# Minibinder variants against ribonuclease VapC

The target was the bacterial ribonuclease VapC.

Target sequence: MIVVDASAVVEVILDTPAAERIAKLFFDSGESLHAPHLLDVEVAQVLRRLAATGFVEAGRARGALADLADLQVVRYPHDVLLPRVWELRHNVSAYDAVYVALAETLDAKLLTGDRRLAAAIGHLHVETI

Starting binder sequence: MKRKNKSKEEVRDRTLAYLVLSRIFRKFGIEHEKQIEIFKAVLKANEEYPPKEVLEALQKIERL

The predicted pose of the binder on its target:
Amino acid sequence: MIVVDASAVVEVILDTPAAERIAKLFFDSGESLHAPHLLDVEVAQVLRRLAATGFVEAGRARGALADLADLQVVRYPHDVLLPRVWELRHNVSAYDAVYVALAETLDAKLLTGDRRLAAAIGHLHVETI
Amino acid sequence: MKRKNKSKEEVRDRTLAYLVLSRIFRKFGIEHEKQIEIFKAVLKANEEYPPKEVLEALQKIERL
């Protein structure tokens, strides 16, 4: 099982130069992909910012958001995770902690672009992209 | 030949199962430690049984 964050998913759905390497991490293991429902909102926010700055054309960003629905990620509610999110409050933001708590609960590898997150939670198998 | 279990339908059914499970926890007032135990059991069931069957079983429990 692999828990994925918004930074990794955005690279894949926008087909960036990093997309091929990240897609290998996502798909070559045969492992299922997992995320909190928060993923969808975070991806939408990143795409909104990229379109507003002109880095990505608005039609392409809208198409990538639609492609997010086709990405085969199992989504999870937050309420069961919130006690653990609170325990982690001194180490990581609540936004990061919900992915950590999910990865702990699933006994899953966490794929993230945040090396500080990896250092802060040495009890998880964190793989940086 | 190993089954490729990651169809859009299976992902949808797994996602719905955890939403139904969250509603069950609220309806029956399940304490947090027990919620984690039950969540892990459903996770294991989704790996061993068709996700649609797991979802249907949870929906029946919700209606009790």

All structures and binding outcomes here were predicted in silico, not measured.

## Step 1: Val11 to Leu

Mutating binder Val11 to Leu left the variant far behind the starting design, the initial template, in the prediction. Val11, on the first helix, had rested against target Gln72, Val73 and Val74. The leucine variant could not be placed reliably, perhaps because the longer side chain crowded this site.

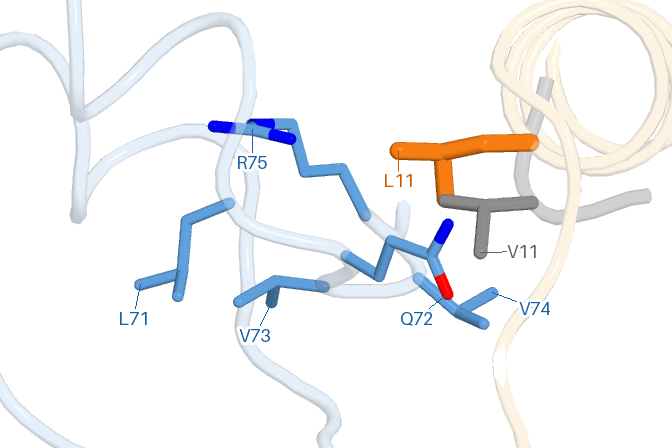
Binder Val11 to Leu near target Gln72, Val73 and Val74, with the old side chain gray, the new one orange and target residues blue. Each close-up shows one of several predicted models, with close polar atoms joined by dashes; the text counts only contacts that most of the models share.

## Step 2: Val11 to Ala

Binder Val11 to Ala also underperformed heavily in silico. No dependable binding mode emerged. Alanine probably left too little surface against target Val73 and Val74, which, together with the leucine result, suggested a site sensitive to size and shape.

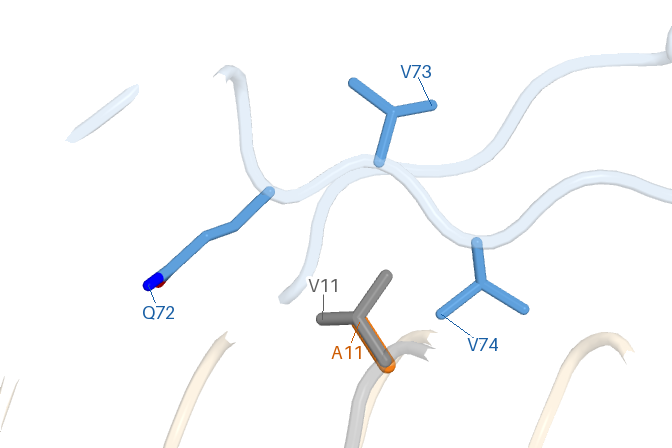
Binder Val11 to Ala, overlaid on the template's pose beside target Gln72, Val73 and Val74.

## Step 3: Lys8 to Leu, Tyr18 to Met, Arg26 to Tyr

With Lys8 to Leu, Tyr18 to Met and Arg26 to Tyr, the binder came out far behind in the prediction. In the template's first helix, Lys8 and Arg26 formed salt bridges with target Asp70 and Asp79, respectively, while Tyr18 covered target Val74, Tyr76 and Pro77. The variant's placement was uncertain, and the effects of losing these charges and this ring could not be separated.

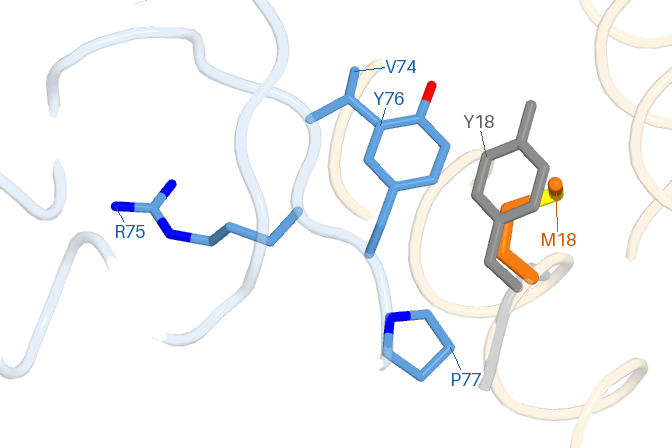
Binder Tyr18 to Met, overlaid on the template's pose beside target Val74, Tyr76 and Pro77.

## Step 4: Val11 to Ile, Thr15 to Tyr, Leu43 to Pro

Combining binder Val11 to Ile, Thr15 to Tyr and Leu43 to Pro underperformed by a wide margin in silico. Thr15 had hydrogen-bonded to the backbone of target Arg75, and Leu43 had met target Met1 and Leu106. No convincing complex formed. Added bulk on the first helix or proline's disruption of the second could have been responsible.

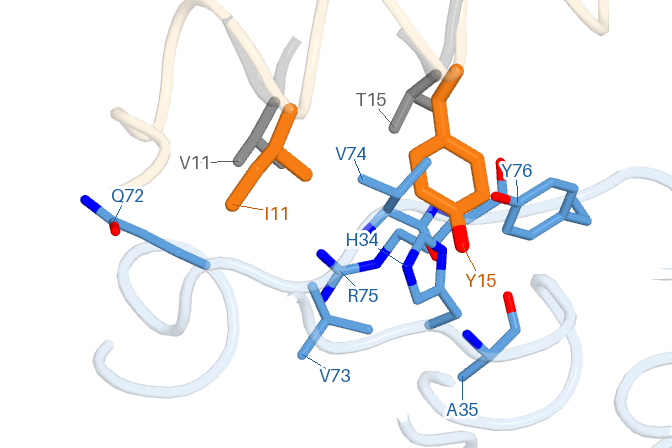
Binder Thr15 to Tyr and Val11 to Ile, overlaid on the template's pose along target Gln72 through Tyr76.

## Step 5: Thr15 to Trp

On its own, binder Thr15 to Trp fell far behind in the prediction. The variant had no trustworthy position on the target. Tryptophan lacked threonine's hydroxyl and was probably too large to lie so near the backbone of target Arg75.

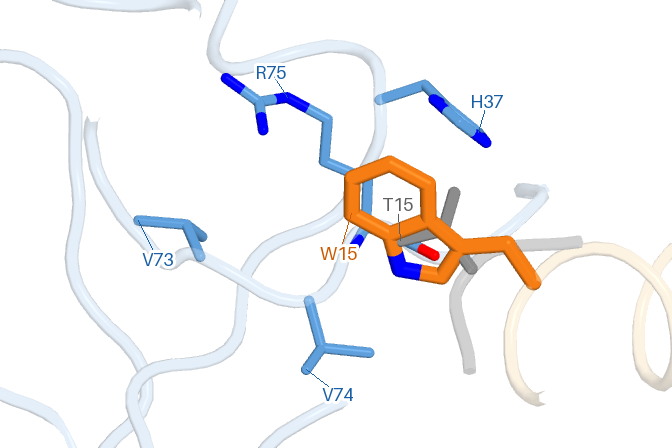
Binder Thr15 to Trp near target His37, Val74 and Arg75.

## Step 6: Leu19 to Glu

Binder Leu19 to Glu greatly outperformed the template in silico. Leucine, on the first helix, had only grazed target His37 and Pro77, whereas glutamate hydrogen-bonded to His37. A carboxylate likely suited the polar imidazole ring better than a hydrocarbon did. This variant became the template.

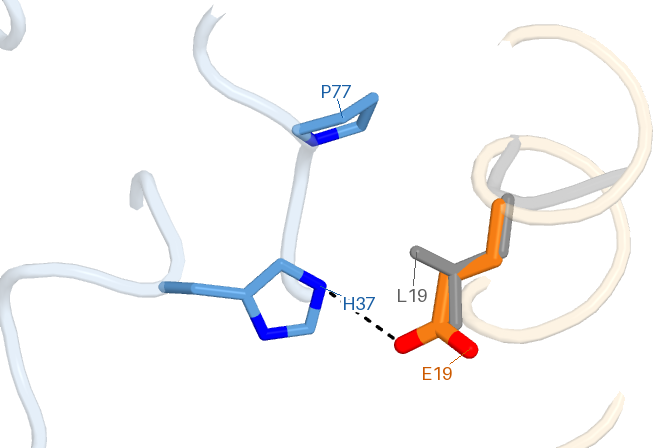
Binder Leu19 to Glu beside target His37 and Pro77.

## Step 7: Thr15 to Leu

The prediction put binder Thr15 to Leu far behind the new template. Its binding geometry was unresolved. Like tryptophan and tyrosine, leucine was bulkier than threonine and presumably could not reproduce its hydrogen bond to the backbone of target Arg75.

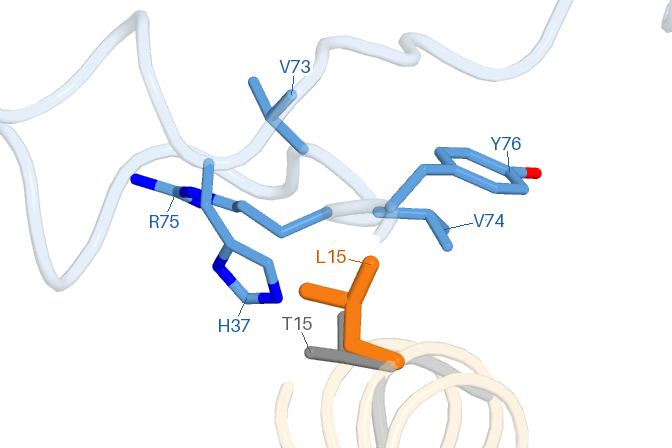
Binder Thr15 to Leu, overlaid on the template's pose near target Val74 and Arg75.

## Step 8: Lys6 to His

Lys6 to His, in the binder's N-terminal loop, came out about level in the prediction. A backbone hydrogen bond to target Gln72 gave way to packing against target Ser32, apparently an even trade. The template kept lysine.

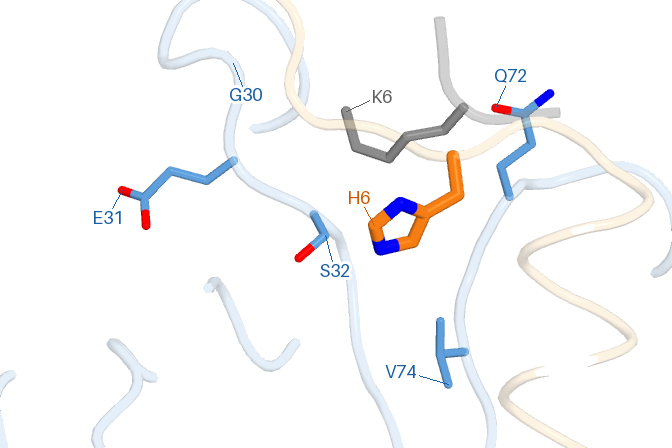
Binder Lys6 to His near target Ser32 and Gln72.

## Step 9: Lys8 to Gln

Binder Lys8 to Gln roughly matched the template in silico and was not kept. The salt bridge to target Asp70 disappeared, and glutamine leaned against target Gln72 instead. That charge pair seemed dispensable, at least with a polar replacement.

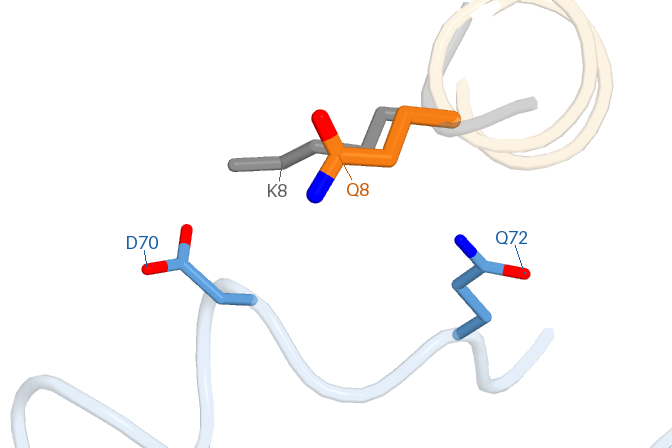
Binder Lys8 to Gln with target Asp70 and Gln72.

## Step 10: Lys6 to Ile, Ile36 to Val, Glu47 to Lys

Together, binder Lys6 to Ile, Ile36 to Val and Glu47 to Lys sharply underperformed in silico. Position 6 lost its backbone hydrogen bond to target Gln72, position 47 loosened against target Met1, and position 36 still only brushed target Val80. Binder Phe39 also lost its packing with target Leu106, so the cost may have been spread across the interface.

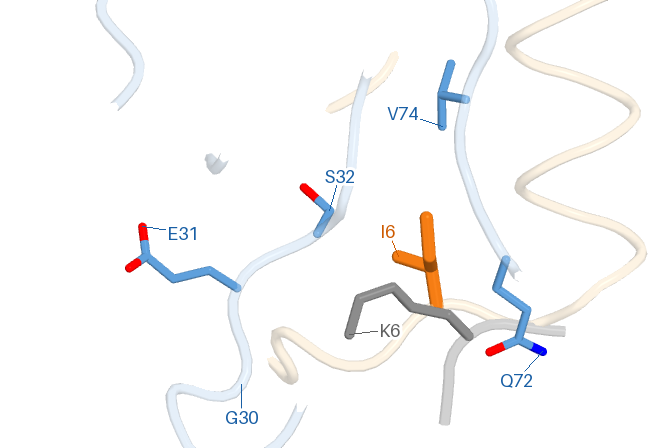
Binder Lys6 to Ile near target Ser32, Gln72 and Val74.

## Step 11: Ser22 to Tyr, Phe39 to Met

The binder carrying Ser22 to Tyr and Phe39 to Met finished far behind in the prediction. Tyr22 preserved serine's contacts with target Pro77 and Asp79 and also pressed against the aspartate, possibly displacing binder Arg26, whose salt bridge to it vanished. On the second helix, Met39 retained target Tyr76 and Val80 but lost Thr105 and Leu106. Either mutation could have hurt.

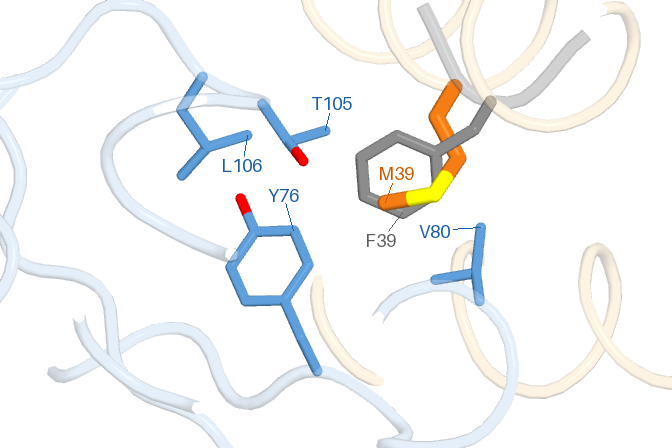
Binder Phe39 to Met among target Tyr76, Val80, Thr105 and Leu106.

## Step 12: Lys6 to Ser, Ser7 to Asn, Lys8 to Tyr

Binder Lys6 to Ser, Ser7 to Asn and Lys8 to Tyr underperformed in silico. Asn7 gained a hydrogen bond to target Gln72, but Ser6 made no lasting contact, and Tyr8 exchanged the salt bridge with target Asp70 for glancing contacts. The combined losses apparently outweighed the new bond.

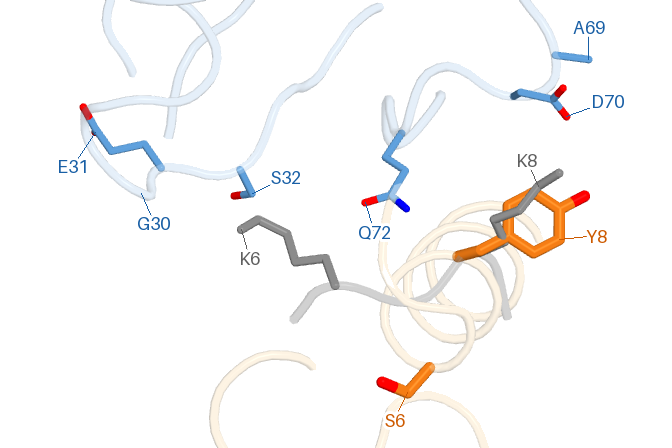
Binder Lys8 to Tyr and Lys6 to Ser near target Ser32, Asp70 and Gln72.

## Step 13: Glu19 to His, Phe39 to Val, Lys40 to Gln

Glu19 to His, Phe39 to Val and Lys40 to Gln put the binder far behind in the prediction. No reliable complex was obtained. Lys40 had scarcely reached target Thr105, so the likelier causes were removal of the carboxylate facing target His37 and of the ring covering target Tyr76, Val80, Thr105 and Leu106.

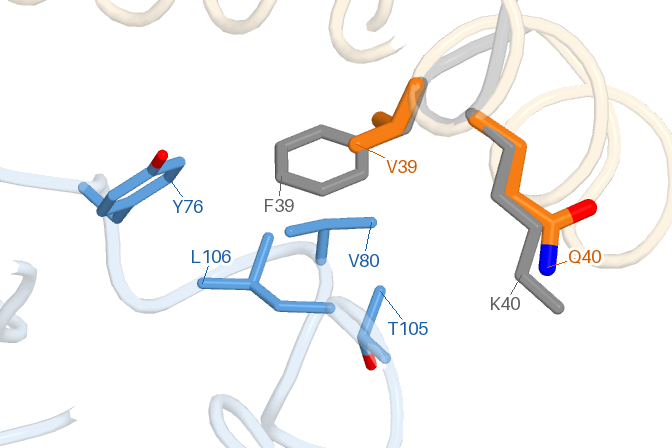
Binder Phe39 to Val and Lys40 to Gln, overlaid on the template's pose near target Val80 and Thr105.

## Step 14: Lys6 to Phe, Phe39 to Leu

Pairing binder Lys6 to Phe with Phe39 to Leu came out ahead in the prediction. Phe6 replaced the backbone hydrogen bond to target Gln72 with packing against target Ser32 and Val74, while Leu39 retained only target Val80. New aromatic packing in the loop may have outweighed the reduced contact on the second helix, though neither mutation was tested alone. Both entered the template.

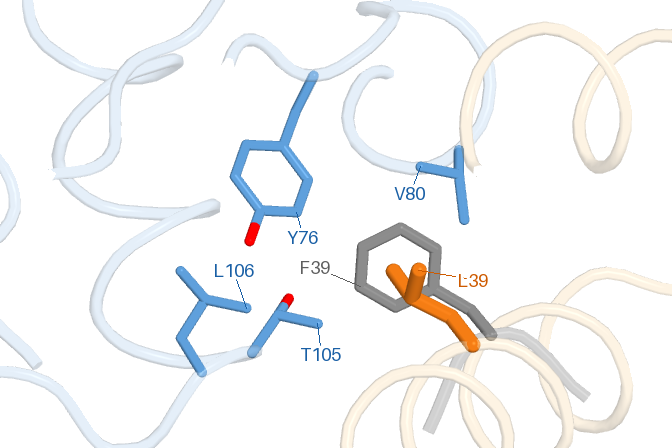
Binder Phe39 to Leu among target Tyr76, Val80, Thr105 and Leu106.

## Step 15: Lys4 to Leu, Phe6 to Asn, Glu19 to Val

In silico, binder Lys4 to Leu, Phe6 to Asn and Glu19 to Val underperformed severely. The variant's position was left in doubt. Lys4 had held no stable contact, so losing the ring against target Val74 or the hydrogen bond to target His37 probably mattered more.

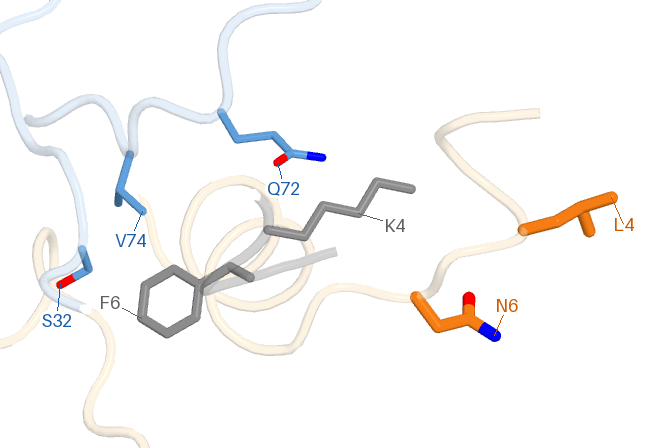
Binder Phe6 to Asn and Lys4 to Leu, overlaid on the template's pose near target Ser32, Gln72 and Val74.

## Step 16: Phe6 to Tyr, Val11 to Met, His32 to Leu

A binder with Phe6 to Tyr, Val11 to Met and His32 to Leu trailed far behind in the prediction. It found no well-defined placement. Phe6 and Val11 had both met target Val74, and His32, on the second helix, had rested on target Pro83. Earlier results at position 11 made methionine the main suspect, without clearing the other mutations.

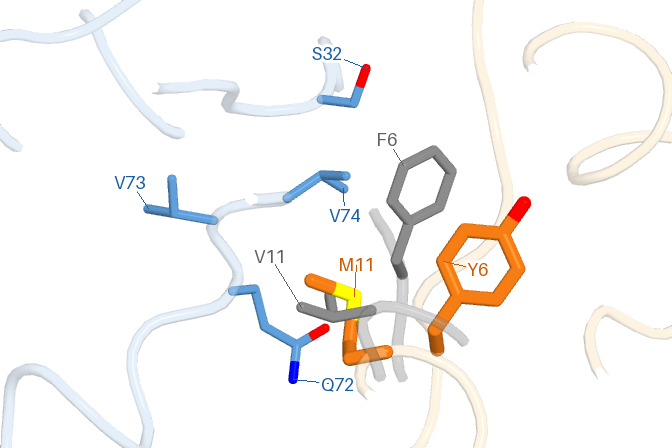
Binder Val11 to Met and Phe6 to Tyr near target Ser32, Gln72 and Val74.

## Step 17: Arg3 to His, Glu19 to Asp, Leu43 to Val

Binder Arg3 to His, Glu19 to Asp and Leu43 to Val outperformed the template in silico. His3 gave up the loop's contact with target Phe27, while the shorter Asp19 kept the hydrogen bond to target His37. Val43 stayed against target Leu106 and met Met1 in place of Tyr76. Binder Leu39 and Lys40 both gained packing with target Thr105, perhaps because smaller side chains let the second helix settle closer. All three mutations were carried forward, their separate contributions unknown.

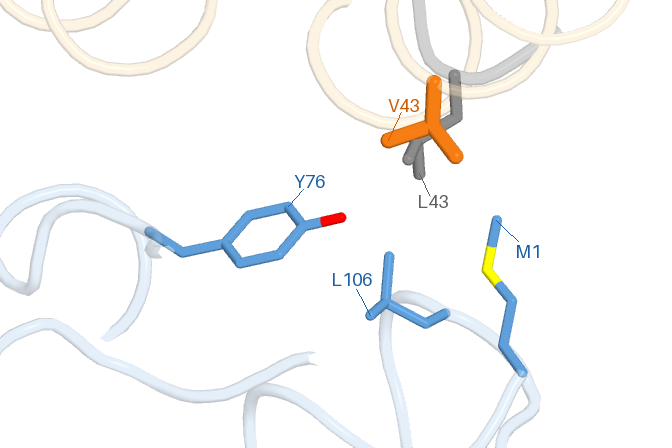
Binder Leu43 to Val with target Met1, Tyr76 and Leu106.

## Step 18: Asn5 to Arg, Asp19 to Ser, Lys40 to Arg

With Asn5 to Arg, Asp19 to Ser and Lys40 to Arg, the binder came out behind in the prediction. Arg5 turned a faint loop contact with target Phe27 into packing, and Arg40 added a hydrogen bond to the backbone of target Thr105. However, Ser19 hardly reached target His37, and binder Ile36 lost its packing with target Val80. Those losses seemed to dominate, and the template was retained.

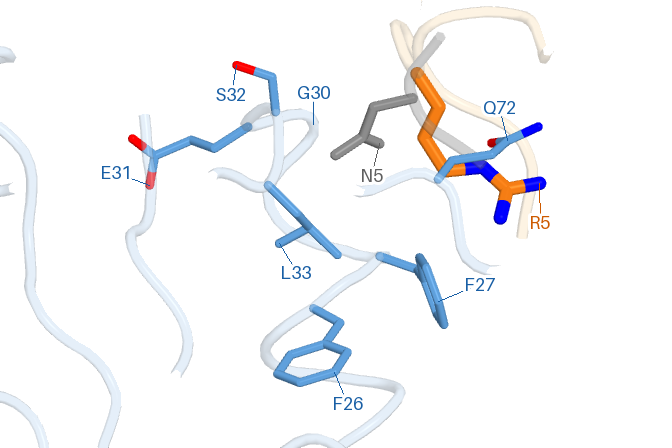
Binder Asn5 to Arg near target Phe26, Phe27, Gly30 and Glu31.

## The final design and what the predictions favored

The best design came from step 17 and finished far ahead of the start in silico, with a confidently predicted interface. It carried Arg3 to His, Lys6 to Phe, Leu19 to Asp (by way of Glu), Phe39 to Leu and Leu43 to Val.

Final binder sequence: MKHKNFSKEEVRDRTLAYDVLSRIFRKFGIEHEKQIEILKAVVKANEEYPPKEVLEALQKIERL

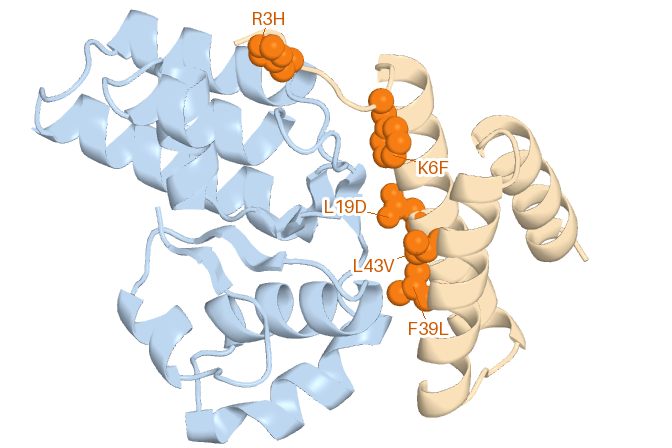
The final complex, with the target pale blue, the binder pale orange and side chains that differ from the start as orange spheres.

The predictions favored compact, branched side chains where the binder's first helix met target Gln72 through Arg75: Val11 for packing and Thr15 for a hydrogen bond to the target backbone. They also favored Glu or Asp at binder position 19, facing target His37, with Glu giving the only gain traced to a single mutation. Binder Tyr18 against target Val74 and Tyr76, Ser22 against target Pro77, and Arg26 paired with target Asp79 extended this face, though none was varied alone. Binder position 8 accepted Lys or Gln.

On the weaker evidence of combined mutations, the predictions favored Phe at binder position 6, against target Ser32 and Val74. They likewise favored modest aliphatic residues at binder positions 39 and 43, against target Val80, Thr105, Met1 and Leu106.

They disfavored enlarging or shrinking binder Val11 and adding bulk at Thr15. Variants that removed the acid at position 19 or put proline in the second helix also fell behind, although always alongside other mutations.